Student: The target is a bacterial glutaredoxin, a small redox protein, and the site spans helices and neighbouring loops. The binder is a nanobody.

Target sequence: MNKAIVYTSATCPYCVKAKRLLQMLNIEFEEINCDENFDEMCANLSQKYNQPCISTVPQIIINDNYVGGYDDLEHLYKTNELDRILN

Starting nanobody: QVQLVESGGALVQPGGSLRLSCAASGFDFKYSIFRWYRQAPGKEREWVAGIGLTNNLTKYEDSVKGRFTISRDDARNTVYLQMNSLKPEDTAVYYCAKVELGPDEDDIFYWGQGTQVTVSS

This is the structural model for those sequences.
């Protein structure tokens, strides 16, 4: 129905913020910890979502739509644009 | 100002059904999220169900899963809680809440006045 993926690291304050916002919104998500494969994650996401250079966490995908990091998720929520990628 | 008015609470027999309504005003309902809580006498207020921006973004406390359904009608600015197969342990004051993201990503709650549900033979 609605699913998100959050790519995270263990020492990432913005990853915590992203998960909390998704939890508040009742958006179910899978967390993928990238501490051991960060460069591979960045390359794969950049290619899959046609992004120039993903190099940070968190990385947020909702219903196979690339959202970006926490600031991008928060922006979509605050500007009432998030419903466009939700079912 | 944010206003939430619950209604529909009643006395029902075990196994009965009720639909609670939460009429909302004073804010942009379509882009808001909501939860139902309940509080039995002498107990802490506990979460029952939540709904995100769409009717497909629902979550339930384990003891009500399969019996209760939360929904929203954006055209009527109303949140519902359909309660089926009611049990005496569901007896409580039921509260509707609007939830917002706070300044430090803490949740901010706005509460209605509550509606009494009593399940008794």
């Amino acid at each position: 129905m609605n699913k998100a993926i959050v790519y995270t690291s263990a020492t990432c304050p913005y990853c915590v913020k992203a998960k909390r916002l998704l939890q508040m919104l009742n958006i179910e998500f899978e967390e993928i910890n990238c501490d051991e494969n960060f460069d591979e994650m960045c390359a794969n996401l950049s290619q899959k979502y046609n992004q120039p250079c993903i190099s940070t966490v968190p990385q947020i995908i909702i219903n196979d739509n690339y959202v970006g990091g926490y600031d991008d998720l928060e922006h979509l929520y605050k500007t009432n644009e998030l419903d466009r990628i939700l079912n | 100002q944010v206003q939430l008015v619950e209604s529909g609470g009643a006395l029902v027999q075990p196994g009965g059904s009720l639909r609670l309504s939460c009429a909302a005003s004073g804010f942009d309902f379509k882009y808001s999220i909501f939860r139902w809580y309940r509080q039995a006498p002498g107990k802490e207020r506990e979460w029952v169900a939540g709904i995100g921006l769409t009717n497909n973004l629902t979550k339930y406390e384990d003891s009500v899963k399969g019996r209760f359904t939360i929904s929203r009608d954006d055209a009527r600015n109303t949140v519902y809680l359909q309660m089926n197969s009611l049990k005496p342990e569901d007896t409580a004051v039921y509260y509707c809440a609007k939830v917002e993201l706070g300044p430090d990503e803490d949740d901010i709650f706005y509460w209605g006045q509550g509606t009494q549900v009593t399940v008794s033979s």

Tutor: All structures and binding outcomes here are computed predictions, not measurements. Residues are numbered sequentially along each chain, not by an antibody scheme.

Student: Does N56→S + G102→D help or hurt?

Tutor: It is predicted to hurt badly. In CDR2, N56 lies against target M1 and N87 and hydrogen-bonds to the latter's backbone, while G102 in CDR3 has no stable contact. Serine may be too short for that bond, but the variant has no reliable pose, and this step cannot separate the mutations. The start remains the working design.

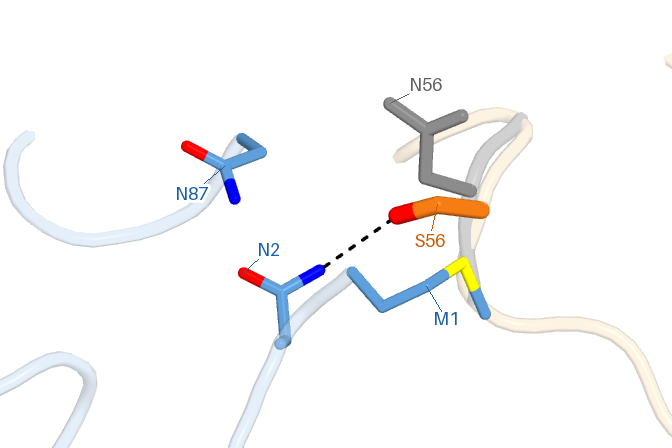
N56→S near target M1, N2 and N87, with the old side chain gray, the new one orange and target residues blue. The close-ups each come from a single predicted structure, whose polar contacts are dashed; the text goes by what most predictions agree on, which may be fewer bonds.

Student: Does G102→D alone impair binding?

Tutor: Yes, predicted binding is severely impaired, so glycine stays. G102 has no regular partner to lose, and the aspartate cannot be placed with confidence, so contacts don't explain this. Perhaps the loop needs glycine's backbone freedom.

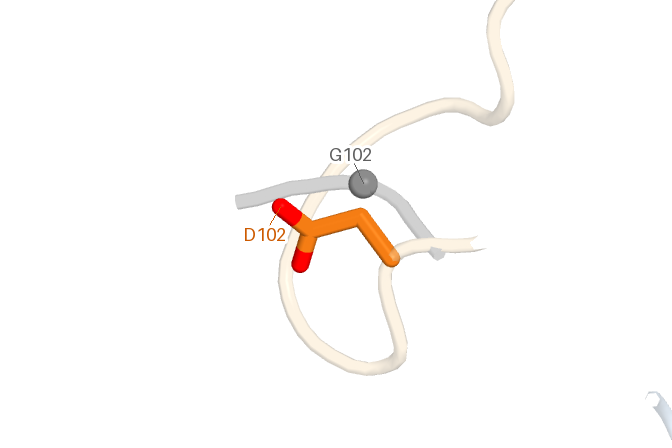
G102→D, with no target residue near enough to draw.

Student: What's the binding outcome of E105→Y?

Tutor: A large predicted reduction, so it is dropped. E105 in CDR3 rests against target K17, while the tyrosine's position is uncertain. Removing a negative charge beside that lysine may be the cost.

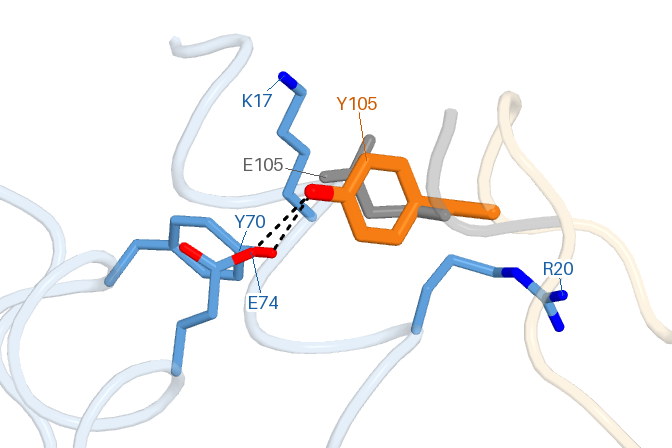
E105→Y with target K17, R20, Y70 and E74.

Student: If you tried G50→H, what would you anticipate?

Tutor: A steep decline in modelled binding. The backbone of G50 in CDR2 hydrogen-bonds to target N26. No dependable complex emerges with histidine, whose ring plausibly blocks such a close approach. Glycine is retained.

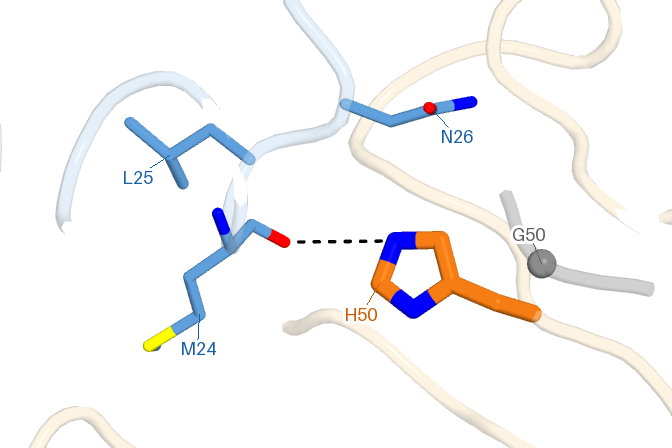
G50→H beside target M24, L25 and N26.

Student: Say what L57→H does to the interaction.

Tutor: It is expected to loosen it greatly. L57 in CDR2 nestles among target N2, N26, I27 and L86, with a backbone hydrogen bond to N26. The variant's pose is unresolved, but a polar ring probably suits the greasy isoleucine and leucine poorly. L57 stays.

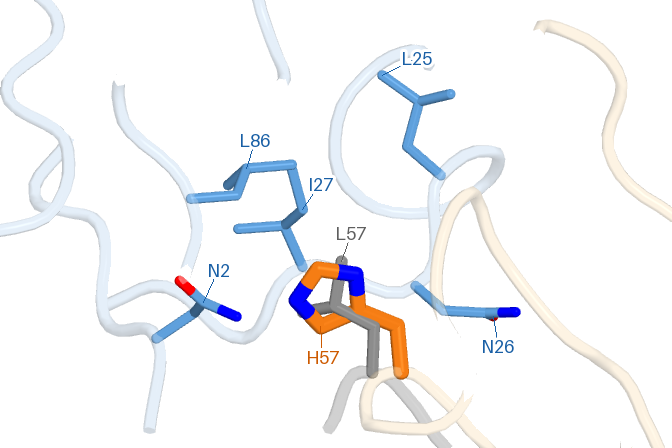
L57→H among target N2, L25, N26, I27 and L86.

Student: Would E100→V hurt how the binder sticks?

Tutor: Yes, it's predicted to hurt a lot, and is set aside. E100 in CDR3 only grazes target M24, and the valine variant has no convincing placement. So faint a contact doesn't account for the loss.

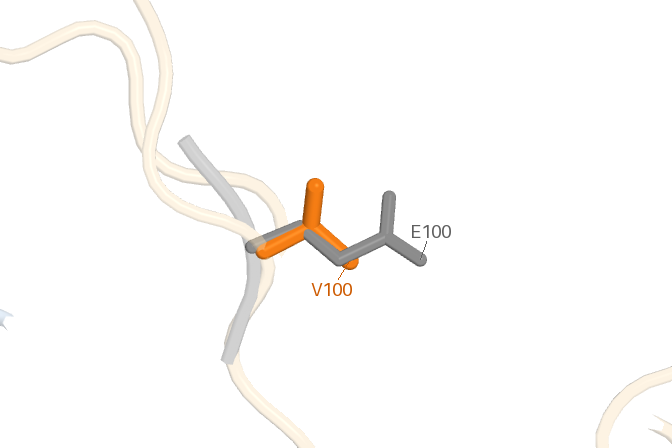
E100→V laid onto the working design's pose, with no target residue close enough to show.

Student: Does N56→S + I108→Y help or hurt?

Tutor: It hurts heavily in the prediction, so neither is kept. N56's bond to the backbone of target N87 is again at stake, while I108 in CDR3 has no lasting contact. The new contacts are uncertain, and since N56→S never appears alone, its share of the blame is unknown.

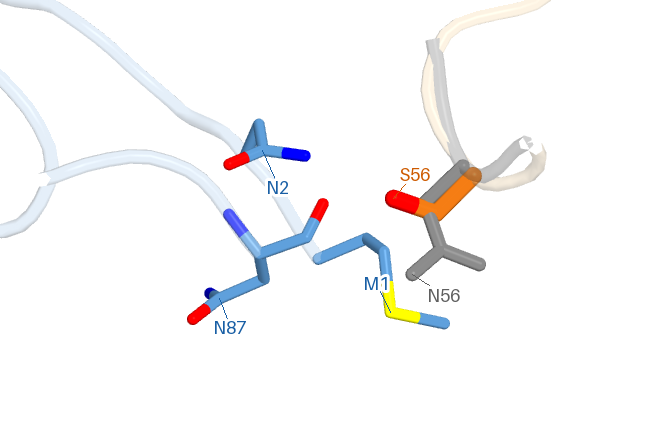
N56→S laid onto the working design's pose, near target M1, N2 and N87.

Student: Does R35→W + L101→I impair binding?

Tutor: Yes, computed binding falls sharply, and both are discarded. R35 in CDR1 brushes target M24, and L101 in CDR3 sits against target L21 and M24. The variant finds no trustworthy pose. Either tryptophan's bulk or isoleucine's branching near the backbone could spoil the fit around that methionine.

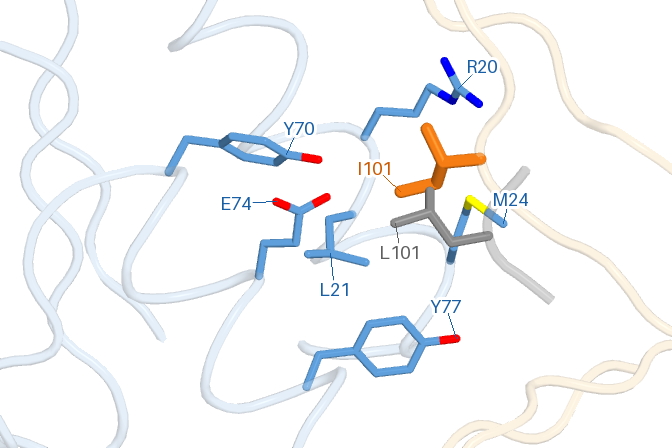
L101→I with target R20, L21, M24, Y70, E74 and Y77.

Student: What's the binding outcome of K59→W?

Tutor: A major predicted reduction, so lysine remains. K59 in CDR2 lies along target N26, whereas tryptophan cannot be placed reliably. A flexible chain with a charged tip may suit that polar neighbour better than a rigid ring system.

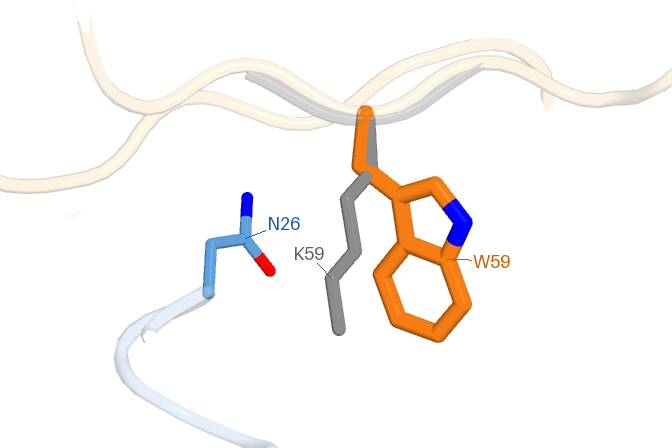
K59→W overlaid on the working design's pose beside target N26.

Student: What would you anticipate from G52→N + K59→L?

Tutor: A sharp decline in predicted binding, leaving the working design unchanged. G52 in CDR2 skims target L25 and N26, and K59 leans on that same asparagine. The variant's arrangement is unclear. Crowding at position 52 or lost charge at 59 could each be responsible.

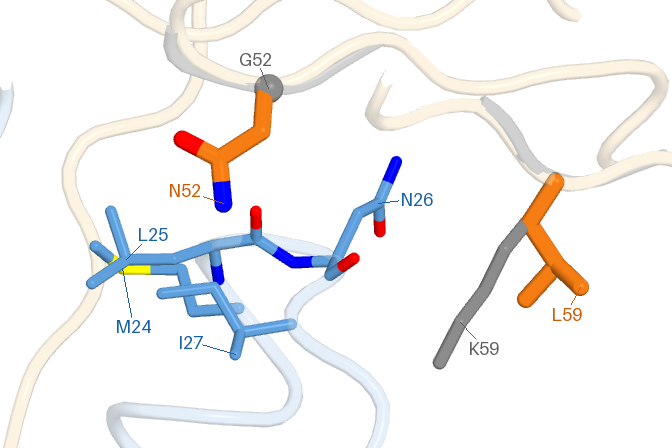
G52→N + K59→L overlaid on the working design's pose, with target M24, L25, N26 and I27.

Student: Say what L57→I does to the interaction.

Tutor: It loosens it drastically in the model, so leucine stays. L57's fit against target N2, N26, I27 and L86 gives way to an uncertain pose. Isoleucine is just as greasy, so together with the histidine result, this suggests that leucine's particular shape matters.

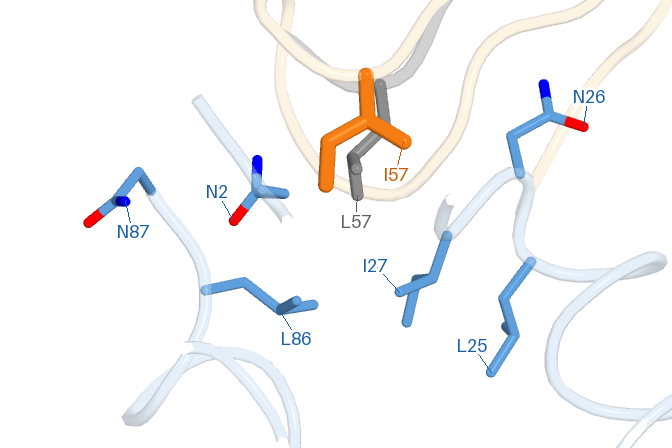
L57→I laid onto the working design's pose, among target N2, L25, N26, I27, L86 and N87.

Student: Would T58→S hurt how the binder sticks?

Tutor: No, it's actually predicted to help, and S58 enters the working design. Both residues make only glancing contact with target N26, so the contacts don't explain the gain. Serine keeps the hydroxyl and sheds a methyl, which might let CDR2 settle more comfortably.

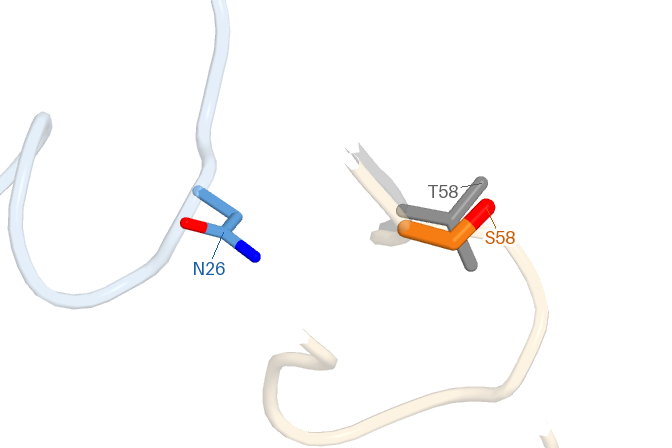
T58→S beside target N26.

Student: Does Y31→R help or hurt?

Tutor: It is predicted to hurt severely, and is not kept. Y31 in CDR1 rests on target N80, while the arginine variant lacks a credible pose. A flat ring may offer that loop a better surface than a mobile, charged chain does.

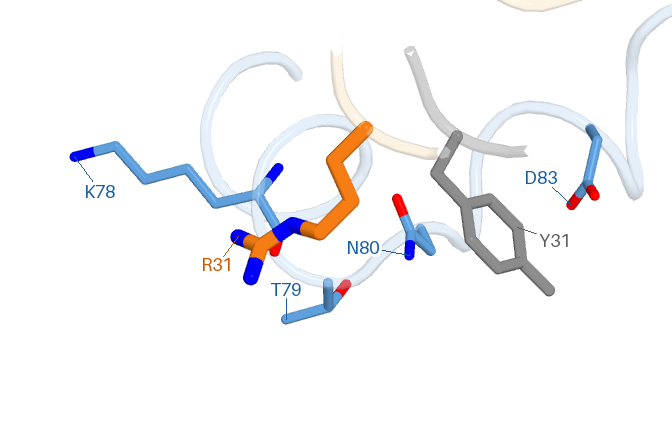
Y31→R near target K78, T79, N80 and D83.

Student: Does I51→Y + T54→Q impair binding?

Tutor: Yes, modelled binding is far weaker, so both CDR2 mutations are dropped. I51 scarcely meets target N26, but T54 presses against target N87 and hydrogen-bonds to its backbone. Glutamine might overshoot that bond, or tyrosine might distort the loop. With the mutations paired and the new pose doubtful, the cause stays open.

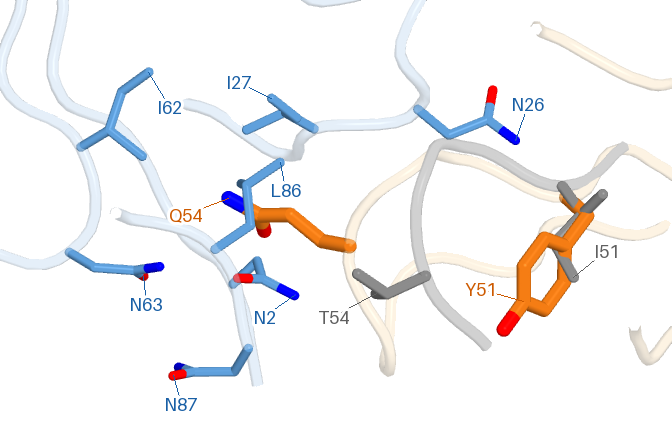
I51→Y + T54→Q laid onto the working design's pose, with target residues including N26, L86 and N87.

Student: What's the binding outcome of D28→T?

Tutor: A predicted improvement, and T28 joins S58 in the working design. D28 in CDR1 just reaches target N80, and threonine has no consistent contact, so no new interaction explains it. Removing a charge at the rim of the interface may help.

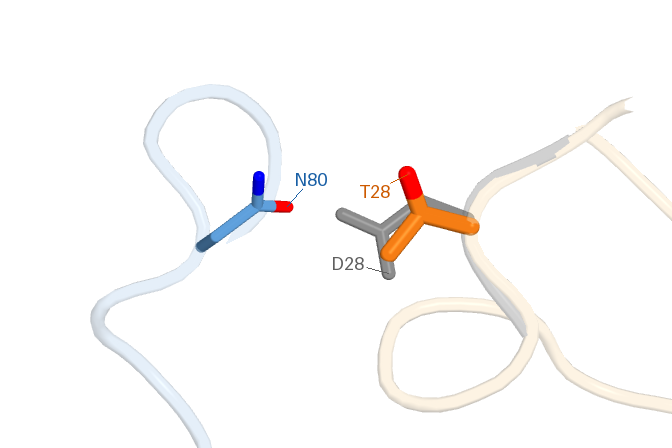
D28→T near target N80.

Student: If you tried I33→V + L101→F, what would you anticipate?

Tutor: An improvement in computed binding, and both are carried forward. In CDR1, V33 keeps isoleucine's contacts with target M24 and L25. L101 touches target L21, M24 and Y77, whereas F101 lies against R20, L21, Y70 and Y77 and makes a backbone hydrogen bond to Y77.

Elsewhere, binder R35 gains a hydrogen bond to the backbone of target M24, and binder G102 and P103 gain backbone bonds to target R20. Binder L53 loses contact with target L82, and binder D107 with target M24. The aromatic ring plausibly suits the tyrosines and reseats CDR3, though neither mutation can be credited alone.

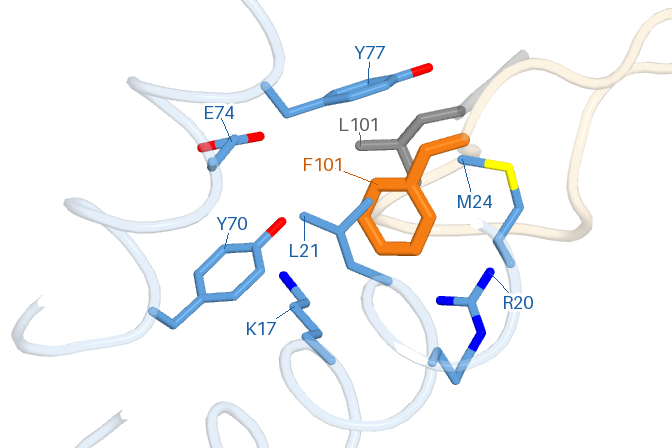
L101→F among target K17, R20, L21, M24, Y70, E74 and Y77.

Student: Say what D107→Q does to the interaction.

Tutor: It is predicted to loosen it, so aspartate stays. D107 in CDR3 forms a salt bridge with target R20, while neutral glutamine rests on target M24 instead. The bonds from binder G102 and P103 to target R20 also vanish, as does the salt bridge from binder D104 to target K17, although binder E105 now touches that lysine. The charge at 107 seems to hold a wider network together.

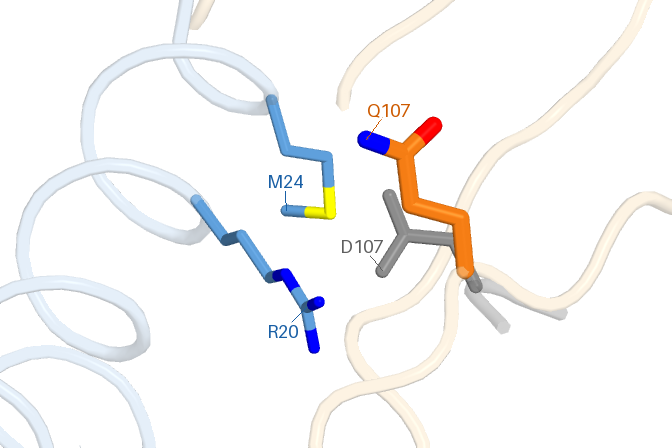
D107→Q with target R20 and M24.

Student: Would Y31→N + P103→L hurt how the binder sticks?

Tutor: Yes, it's predicted to hurt greatly, and neither is adopted. N31 still touches target N80 and even adds a hydrogen bond to it, and binder L53 gains contact with target L25 and L82. But in CDR3, P103's backbone bond to target R20 is gone, with L103 only skirting target K17, R20, Y70 and E74. Binder F101 also loses its bond to target Y77. Proline's rigidity may brace the loop, though losing the ring at 31 could matter too.

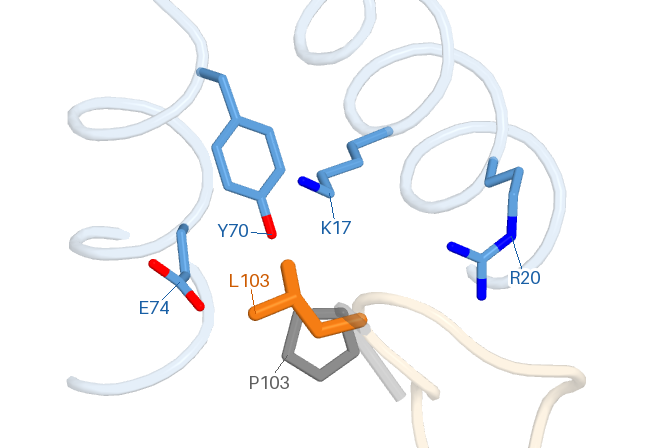
P103→L near target K17, R20, Y70 and E74.

Student: Which design comes out best overall?

Tutor: The one carrying D28→T + I33→V + T58→S + L101→F. Its predicted binding is far better than the start's, and its interface is modelled with confidence.

Final sequence: QVQLVESGGALVQPGGSLRLSCAASGFTFKYSVFRWYRQAPGKEREWVAGIGLTNNLSKYEDSVKGRFTISRDDARNTVYLQMNSLKPEDTAVYYCAKVEFGPDEDDIFYWGQGTQVTVSS

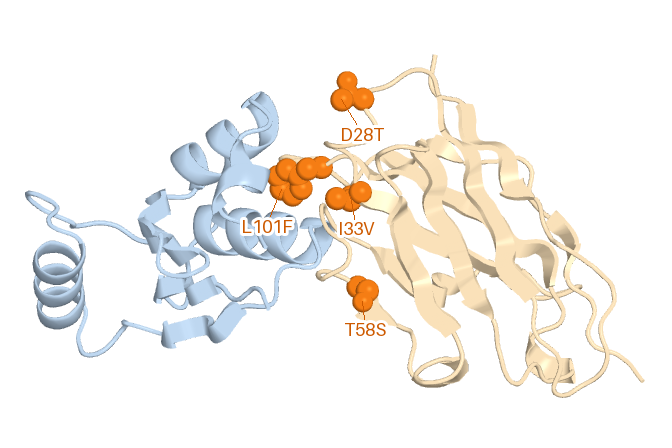
The whole final complex, with the target pale blue, the binder pale orange and side chains that differ from the start as orange spheres.

Student: So what does this target want from a binder?

Tutor: The predictions favor a closely fitted CDR2 over target N26, L86 and N87. On the binder, that means glycine at 50, leucine specifically at 57, lysine at 59, and the short polar T54 and N56 bonding to the target's terminal backbone. In CDR1, they favor Y31's ring on target N80, a compact hydrophobic residue at 33 against target M24 and L25, and R35 reaching the backbone of that methionine.

In CDR3, they favor F101, introduced together with V33, against target L21, Y70 and Y77. Binder G102 and P103 offer backbone bonds to target R20, while the acidic D104 and D107 pair with target K17 and R20 respectively. At the margins, binder T28 and S58 are preferred despite little or no contact.

The predictions argue against removing the acids at binder 100, 105 or 107, putting histidine at 50 or aspartate at 102, and assuming that a conservative swap such as L57→I is harmless.